# Nanobody substitutions at a helical face of a Bacteroidota RNA-binding protein

## The covered surface

The binder covers a mostly helical surface of an RNA-binding protein from Bacteroidota, where leucine, isoleucine and methionine side chains lie among glutamates and lysines. The target sequence may be one domain of that protein.

Target: MKAGNKVSLAEAIDTFIQENKLKPHIDAMRVTRLWEELMGKTIVKHTTSIHFKAGKLYLNFDAPALKNEMYYSRDKIKSLINTEMGEDVVKEVLIF

The binder is a 118-residue nanobody with the usual binding loops, CDR1, CDR2 and CDR3.

Starting design: QVQLVESGGGLVQAGGSLRLSCAASGSISRITEMGWYRQAPGKQRDFLAVIDIIGITFYADSVKGRFTISRDNAKNTAYLQMNSLKVEDTAVYYCAAQLRREPGKIYWGQGTQVTVSS

The two are predicted to dock like this:
């Protein structure tokens, strides 16, 4: 509740619960959008799947050389996205 | 607003090497991707190489192993080291860049001629 500055304990608990129910979905959408913004059109074109759930970012590509580059850059990808998120939402990057 | 200036082109003998540079200037926000393309007369513009903001590279099969793309983020400059050049590498070489704040918009340089003689 944002109008006024006083809320009941029950309202505060409900707000916290609703934010926590939505946050995983919002985070997944933001992580996916950041991939598209940060990697550029060529890399995004060759990204055949992207999925984020429970701290894991799953990526697949249509070129073996690109998979290899991405595999060895997993920590850089994780750091890049988390820096832009402002928190450590990505715990692991998986190339399959 | 944003200008890309290629340099380093010219005439070289087959088997030789050239290094192209592409400097971005103007009202620059964060550059996400820089790349190199080429166009021979009567042909379509061909993709050669791309490098993203964290240094991940991707190459066309035709140049893999002979060409190396790199970038210096502090200078907003990309480089293409071209080794073992062949007559069929003769083309106008174009630099391309994308900015984070303008997704989907590709800035192109004017091109630099590379001619490989036998």
């Amino acid at each position: 509740m944002k109008a006024g500055n006083k809320v009941s304990l029950a309202e505060a608990i409900d707000t916290f619960i609703q934010e926590n129910k939505l946050k995983p979905h919002i985070d997944a959408m933001r992580v996916t959008r950041l991939w598209e913004e940060l990697m550029g059109k060529t890399i995004v074109k060759h990204t055949t799947s992207i999925h984020f759930k429970a701290g894991k970012l799953y990526l697949n590509f249509d070129a073996p050389a690109l998979k290899n580059e991405m595999y060895y850059s997993r920590d850089k990808i994780k750091s890049l996205i988390n820096t832009e998120m402002g928190e450590d939402v990505v715990k692991e990057v998986l190339i399959f | 607003q944003v200008q890309l200036v290629e340099s380093g082109g010219g005439l070289v003998q087959a088997g030789g090497s050239l290094r192209l540079s592409c400097a971005a200037s103007g009202s620059i926000s964060r550059i996400t991707e820089m790349g190199w393309y080429r166009q021979a007369p009567g042909k379509q513009r061909d993709f050669l190489a791309v490098i993203d903001i964290i240094g991940i590279t991707f190459y066309a099969d035709s140049v893999k192993g002979r060409f190396t793309i790199s970038r210096d983020n502090a200078k907003n400059t990309a480089y293409l080291q071209m080794n073992s050049l062949k007559v069929e590498d003769t083309a106008v070489y174009y630099c391309a860049a994308q900015l984070r704040r303008e997704p989907g918009k590709i800035y192109w340089g004017q091109g630099t001629q590379v001619t490989v003689s036998s």

Numbering is sequential along each chain and follows no antibody scheme. All structures and effects come from computational prediction, and none has been confirmed by experiment. Each round makes substitutions in the running best, initially the starting design, and is compared with it.

## CDR1 and CDR3 along the target's Glu37 to Thr42

Round 1 changes threonine 32 to valine and glutamine 98 to leucine, and predicted affinity falls sharply. In the running best, Thr32 of CDR1 rests against target Leu38, while Gln98 of CDR3 lies along target Lys41 and hydrogen-bonds to its backbone. Both substitutions remove polar groups, but the variant has no reliable placement on the target, so neither can be singled out.

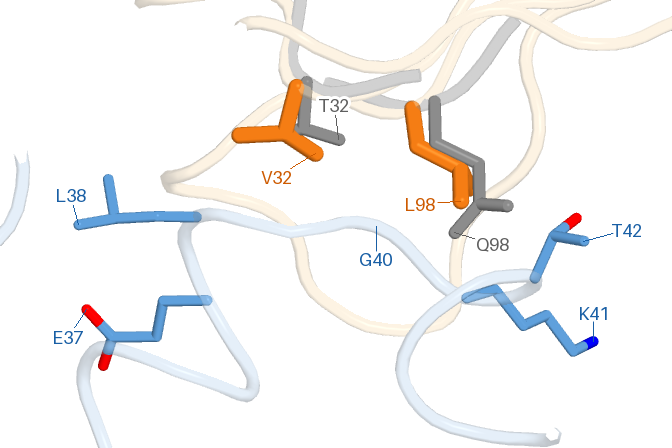
Threonine 32 to valine and glutamine 98 to leucine near target Leu38 and Lys41, with old side chains gray, new ones orange and target residues blue. These views use one predicted model apiece and draw its polar contacts as dashes; the discussion ignores those that don't recur across predictions.

Round 2 evaluates arginine 100 to alanine in CDR3. This binder is predicted to bind more weakly than the running best. Arg100 forms salt bridges with target Glu37 and Glu84 and leans on Leu38. Alanine has neither the charge nor the reach, which may explain why its complex is uncertain.

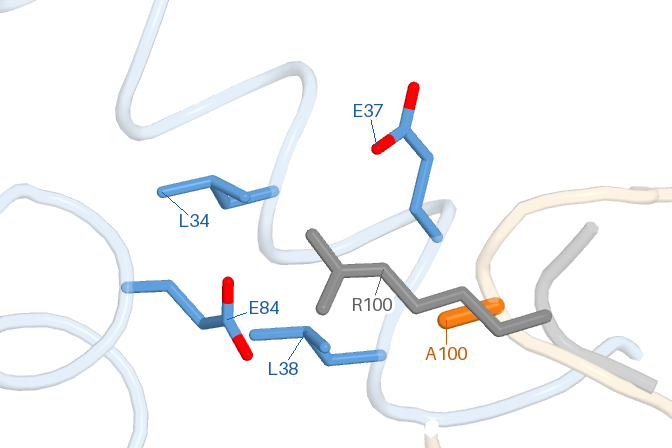
Arginine 100 to alanine near target Glu37, Leu38 and Glu84.

In round 3, the variant with isoleucine 56 to glutamine and arginine 100 to glutamate shows much poorer predicted binding. Ile56 of CDR2 sits against target Met70, Ser73 and Ile77. Glutamine brings a polar group to that largely nonpolar patch, and glutamate brings a negative charge toward the target's glutamates. Either could account for the lack of a dependable binding mode.

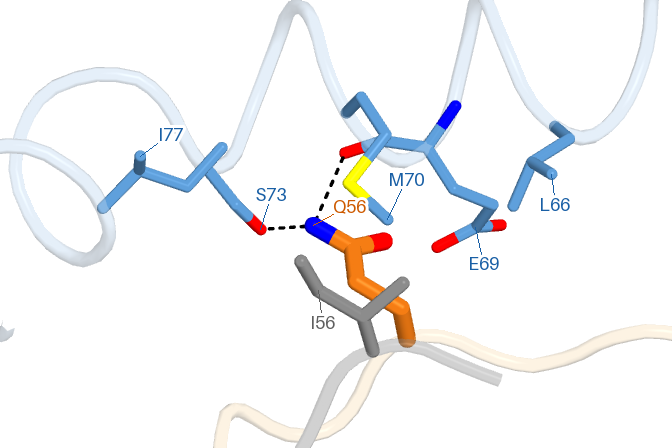
Isoleucine 56 to glutamine near target Met70, Ser73 and Ile77.

Round 4 pairs threonine 32 to aspartate with arginine 100 to leucine, and computed affinity drops steeply. Aspartate places a charge beside target Leu38, while leucine cannot form salt bridges. The complex is too uncertain to separate these effects.

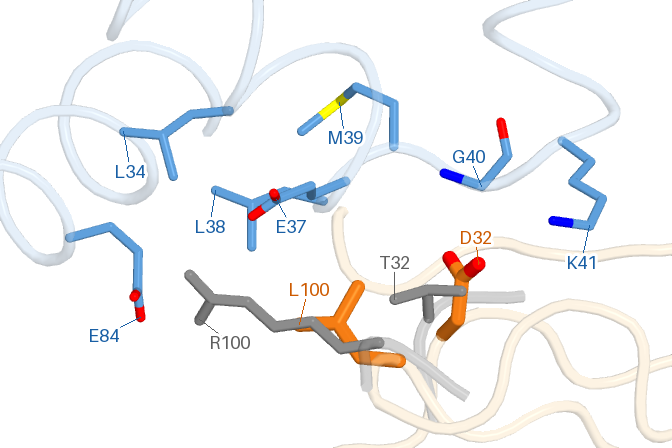
Arginine 100 to leucine and threonine 32 to aspartate near target Glu37, Leu38 and Glu84.

Round 5 evaluates glutamate 33 to threonine with glutamine 98 to threonine. This binder is expected to bind far more weakly than the running best. Glu33 of CDR1 lies over target Gly40 and Thr42, hydrogen-bonding to the backbone of Lys41 and Thr42 and to the Thr42 side chain. A carboxylate suits such a helix start, where backbone NH groups are exposed. The threonines may be too short to keep the original bonds, and no clear placement emerges.

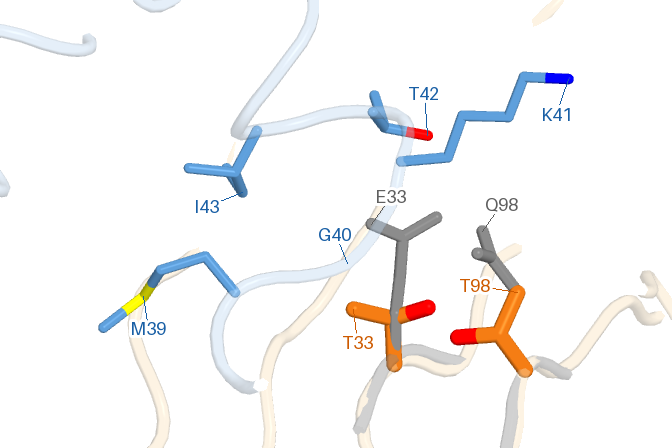
Glutamate 33 to threonine and glutamine 98 to threonine, laid onto the earlier design's pose near target Gly40, Lys41 and Thr42.

The round 6 variant, arginine 100 to asparagine, shows much poorer modelled binding and no settled position. Short, neutral asparagine cannot reproduce the salt bridges to target Glu37 and Glu84, which appear valuable in this background. The contacts do not explain why it fares worse than alanine.

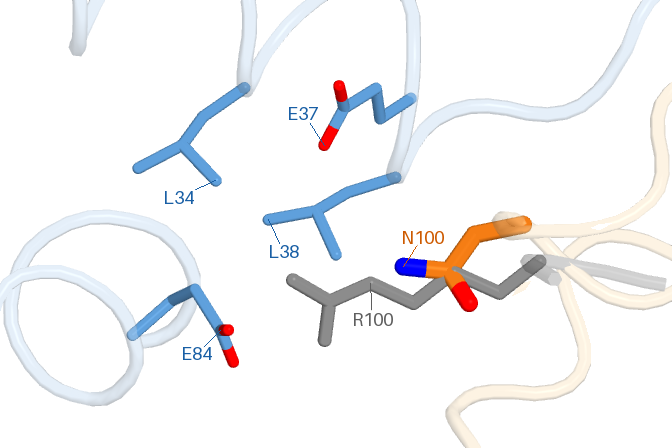
Arginine 100 to asparagine near target Glu37, Leu38 and Glu84.

## CDR2 and the helix bearing target Met70

Round 7 changes threonine 57 to asparagine in CDR2, and predicted affinity decreases. Thr57 only grazes target Leu66 and Glu69, yet the variant's placement becomes uncertain. Such light contacts do not explain the result.

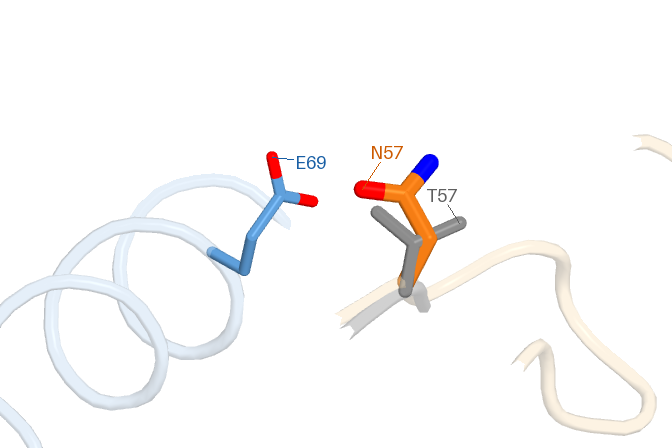
Threonine 57 to asparagine near target Glu69.

Round 8 evaluates isoleucine 56 to phenylalanine. This binder is predicted to bind far more weakly than the running best, and its complex is poorly defined. The side chain stays hydrophobic, so the likelier problem is fitting a ring against target Met70, Ser73 and Ile77.

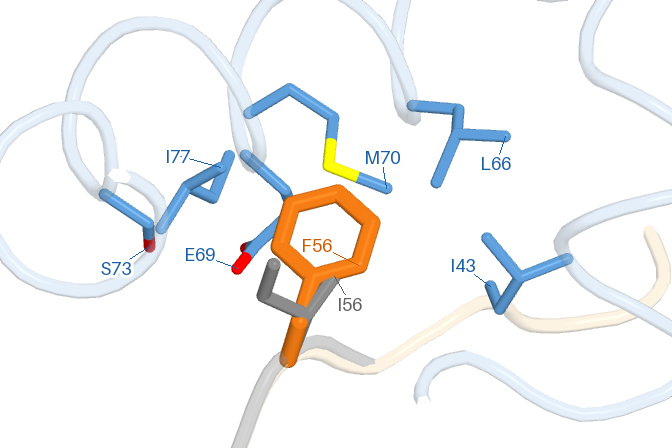
Isoleucine 56 to phenylalanine, laid onto the earlier design's pose near target Met70, Ser73 and Ile77.

In round 9, the variant with isoleucine 56 to valine and isoleucine 106 to threonine shows better predicted binding. Val56 keeps target Met70 and meets Glu69 in place of Ser73 and Ile77. Thr106 of CDR3, like the isoleucine, only brushes target Lys41. Binder Ile53 loses target Leu80, and binder Phe58 loses target Leu66. The contacts offer no clear reason for the gain and credit neither substitution alone. Both are carried forward in the new running best.

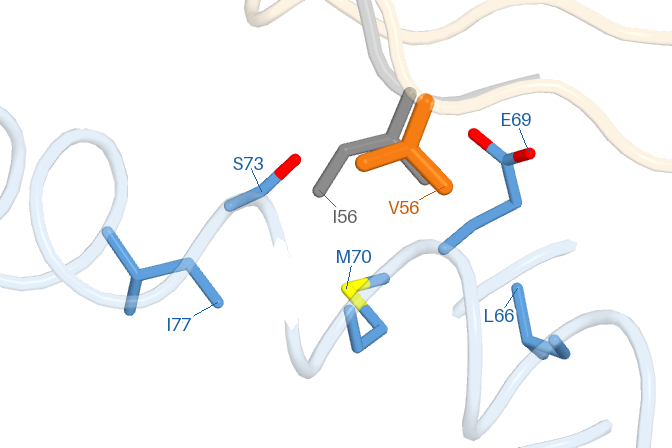
Isoleucine 56 to valine near target Glu69, Met70, Ser73 and Ile77.

## The loops around target Gly40

Round 10 combines threonine 32 to tyrosine with glutamate 33 to phenylalanine, and computed affinity decreases greatly. No trustworthy complex results. The rings may crowd target Leu38 and Gly40, and phenylalanine cannot accept the hydrogen bonds from target Lys41 and Thr42.

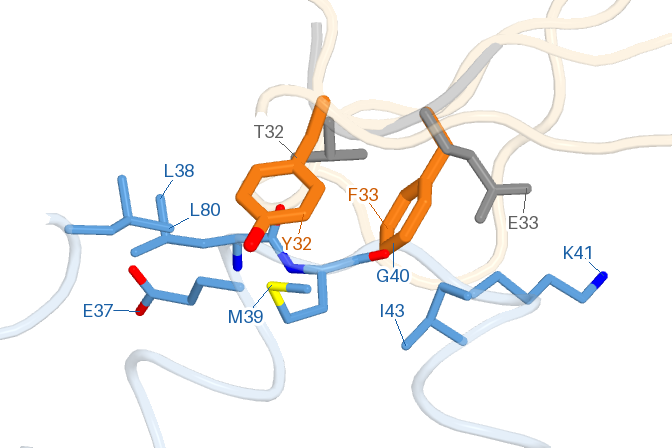
Glutamate 33 to phenylalanine and threonine 32 to tyrosine, laid onto the earlier design's pose near target Leu38, Gly40 and Lys41.

Round 11 evaluates arginine 101 to tyrosine in CDR3. This binder is predicted to bind about as strongly as the running best, which stays in place. Neither side chain contacts the target consistently, which probably explains the tolerance, although neighboring Arg100 gains side-chain packing with target Glu37.

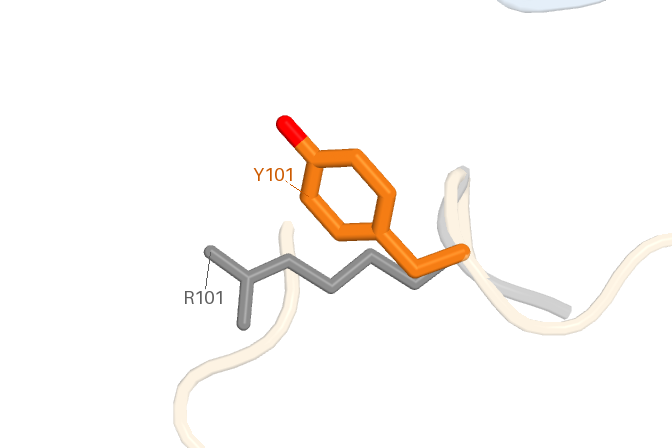
Arginine 101 to tyrosine, with no target residue close enough to be drawn.

The round 12 variant, with aspartate 52 to serine, isoleucine 54 to tyrosine and phenylalanine 58 to isoleucine, shows much poorer expected binding. Among these CDR2 residues, Asp52 lightly touches target Met39, Ile43 and Met70. Ile54 nestles among target Met39, Lys76, Ile77 and Leu80, and Phe58 covers target His46 and Ala63. Tyrosine may overfill its site and isoleucine may cover too little, but the uncertain complex leaves the cause open.

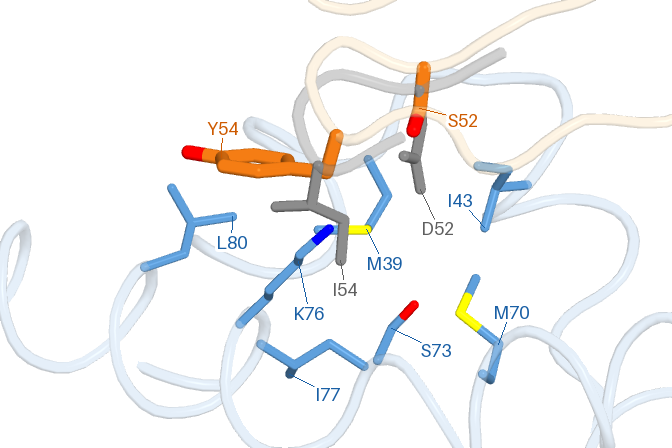
Isoleucine 54 to tyrosine and aspartate 52 to serine near target Met39, Ile43, Ile77 and Leu80.

Round 13 changes glutamate 33 to serine and valine 50 to isoleucine, and predicted affinity falls sharply. Both original residues contact target Thr42. Serine probably cannot reach the hydrogen-bond donors there, and isoleucine adds bulk in CDR2. With no reliable placement, their shares are unknown.

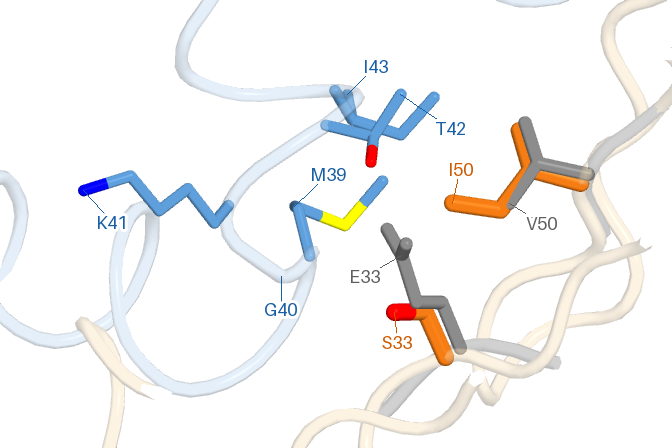
Glutamate 33 to serine and valine 50 to isoleucine near target Gly40, Lys41 and Thr42.

## The charged flanks at target Lys41 and Glu84

Round 14 evaluates arginine 30 to tyrosine, glutamine 98 to leucine and arginine 100 to histidine. This binder is modelled to bind far more weakly than the running best and has no well-defined position. Arg30 of CDR1 and Arg100 both form salt bridges with target Glu84, so losing them together may matter. Leucine also removes the side chain that can hydrogen-bond to target Lys41.

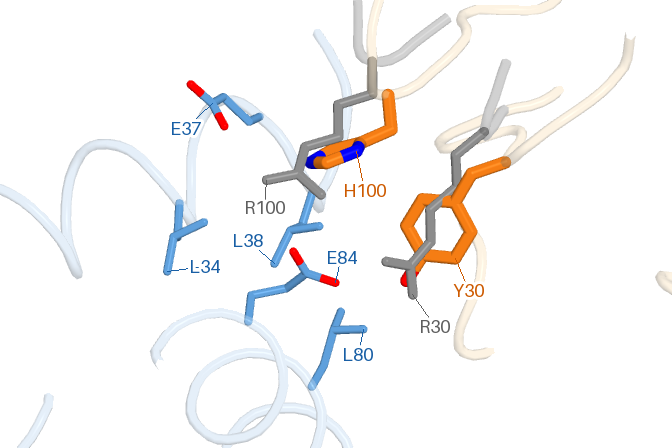
Arginine 100 to histidine and arginine 30 to tyrosine near target Glu37, Leu38 and Glu84.

In round 15, the variant with threonine 32 to valine, glutamine 98 to aspartate and arginine 100 to serine shows essentially unchanged predicted binding and is not carried forward. Val32 keeps target Leu38, and Asp98 keeps the bond to the target Lys41 backbone. Ser100 gives up the salt bridges and only skims target Glu37. Binder Thr106 gains a hydrogen bond to target Lys41, and a backbone bond from binder Glu33 shifts from target Lys41 to Ile43. Arg100 is thus replaceable in this combination, perhaps because the other changes compensate.

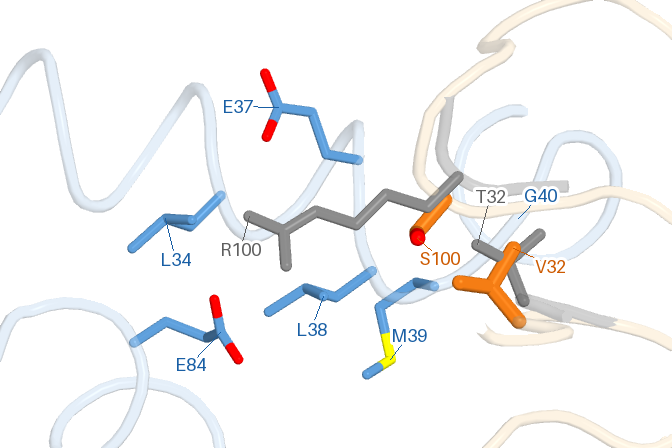
Threonine 32 to valine and arginine 100 to serine near target Glu37, Leu38 and Glu84.

Round 16 combines arginine 30 to proline, threonine 32 to valine and glutamine 98 to valine, and predicted affinity increases. Pro30 abandons the salt bridge to target Glu84, and Val32 stays against target Leu38. Val98 lies along target Lys41 without the backbone bond, while Thr106 gains a hydrogen bond to that lysine. Binder Glu33, Ile54 and Val56 lose contact with target Gly40, Ile77 and Glu69, respectively. Valine may suit the nonpolar parts of leucine and lysine, and proline may stiffen CDR1, but no effect is isolated. All three substitutions enter the running best.

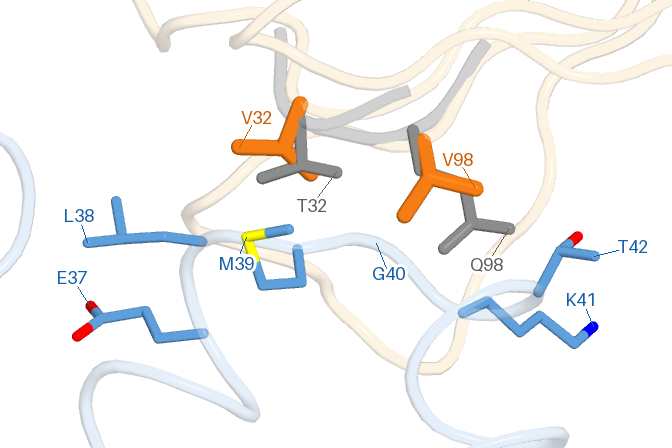
Threonine 32 to valine and glutamine 98 to valine near target Leu38, Gly40 and Lys41.

## Target Met39 and its surroundings

Round 17 evaluates aspartate 52 to asparagine. This binder is predicted to bind more strongly than the running best and replaces it. Where aspartate makes only glancing contacts, asparagine settles against target Met39 and hydrogen-bonds to its backbone. The amide can donate to a backbone carbonyl, which a carboxylate cannot, and it avoids a charge among hydrophobic residues, so both effects probably help. Binder Glu33 and Ile54 regain target Gly40 and Ile77, while framework Phe47 loses target Thr42.

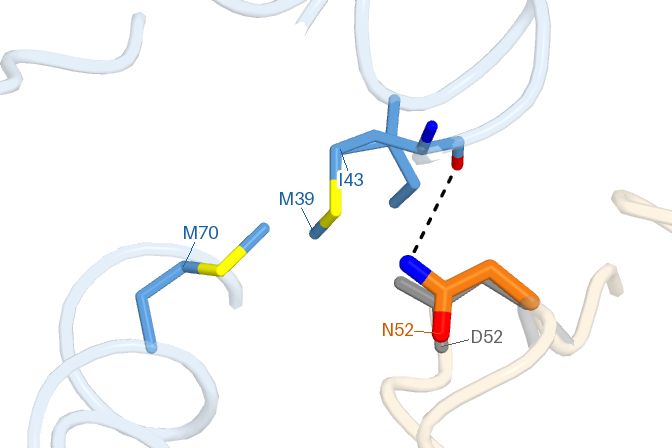
Aspartate 52 to asparagine near target Met39, Ile43 and Met70.

The round 18 variant, with glutamate 33 to threonine and arginine 100 to serine, shows much poorer computed binding. Thr33 still touches target Gly40 but loses the hydrogen bonds to Lys41 and Thr42, and Ser100 makes no lasting contact. Binder Val98 and Thr106 let go of target Lys41, and binder Phe58 leaves target Ala63. New contacts from binder Ile53 to target Leu80 and binder Thr57 to target Glu69 do not compensate. Because serine 100 is tolerated in round 15, Glu33 is the likelier loss, although the backgrounds differ.

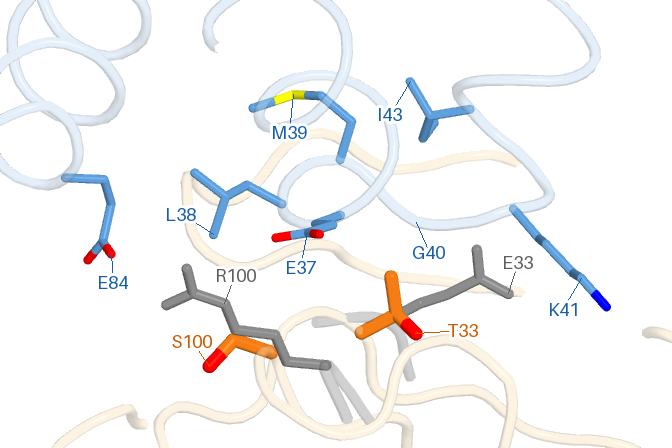
Glutamate 33 to threonine and arginine 100 to serine near target Glu37, Gly40, Lys41 and Glu84.

Round 19 changes isoleucine 54 to glutamine, phenylalanine 58 to leucine and threonine 106 to serine, and predicted affinity decreases. Gln54 keeps target Leu80 and bonds to Lys76 through its own backbone, but loses Met39 and Ile77. Leu58 retains target His46 without Ala63, and Ser106 preserves the bond to target Lys41. Binder Val32 loses target Leu38, while binder Glu33, Phe47 and Val56 gain packing with target Lys41, Thr42 and Glu69, respectively. Thinner hydrophobic contact at positions 54 and 58 is a plausible cause.

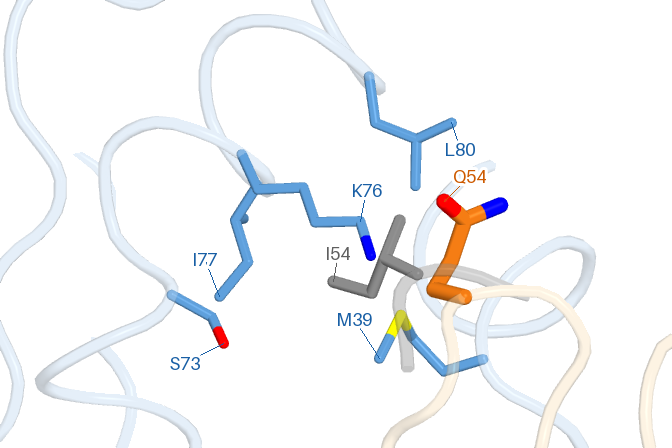
Isoleucine 54 to glutamine near target Met39, Lys76, Ile77 and Leu80.

## The interface as a whole

The best design overall comes from round 17 and carries Pro30, Val32, Asn52, Val56, Val98 and Thr106. It is predicted to bind far more strongly than the starting design, with a confidently modelled interface.

Final design: QVQLVESGGGLVQAGGSLRLSCAASGSISPIVEMGWYRQAPGKQRDFLAVINIIGVTFYADSVKGRFTISRDNAKNTAYLQMNSLKVEDTAVYYCAAVLRREPGKTYWGQGTQVTVSS

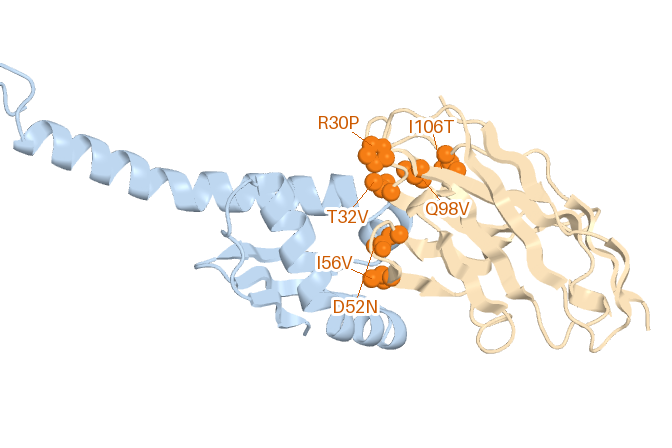
The whole final complex, with the target pale blue, the binder pale orange and side chains that differ from the start as orange spheres.

The predictions favor a binder that satisfies the target's backbone from Met39 to Thr42. This calls for glutamate at position 33, facing Lys41 and Thr42, and asparagine at 52, facing Met39. Asn52 is the only gain traced to a single substitution. Every variant replacing Glu33 fares far worse, though each also carries another change.

Around this polar center, the predictions favor compact hydrophobic side chains: valine at 32 against target Leu38, at 50 against Thr42, at 56 against Met70 and at 98 against Lys41. Isoleucine at 54 fills the target patch of Met39, Ile77 and Leu80, and phenylalanine at 58 covers target His46 and Ala63. At the edges, arginine at 100 suits target Glu37 and Glu84, and a small hydroxyl side chain at 106 reaches target Lys41. Arginine is dispensable at 101 and, in the combination retained, at 30.

The predictions argue against phenylalanine at 56, asparagine at 57, and alanine or asparagine as lone replacements for Arg100. On the weaker evidence of combined substitutions, they also disfavor aromatic rings at 32, 33 and 54, glutamine at 54 or 56, leucine at 98, and any shortening of Glu33.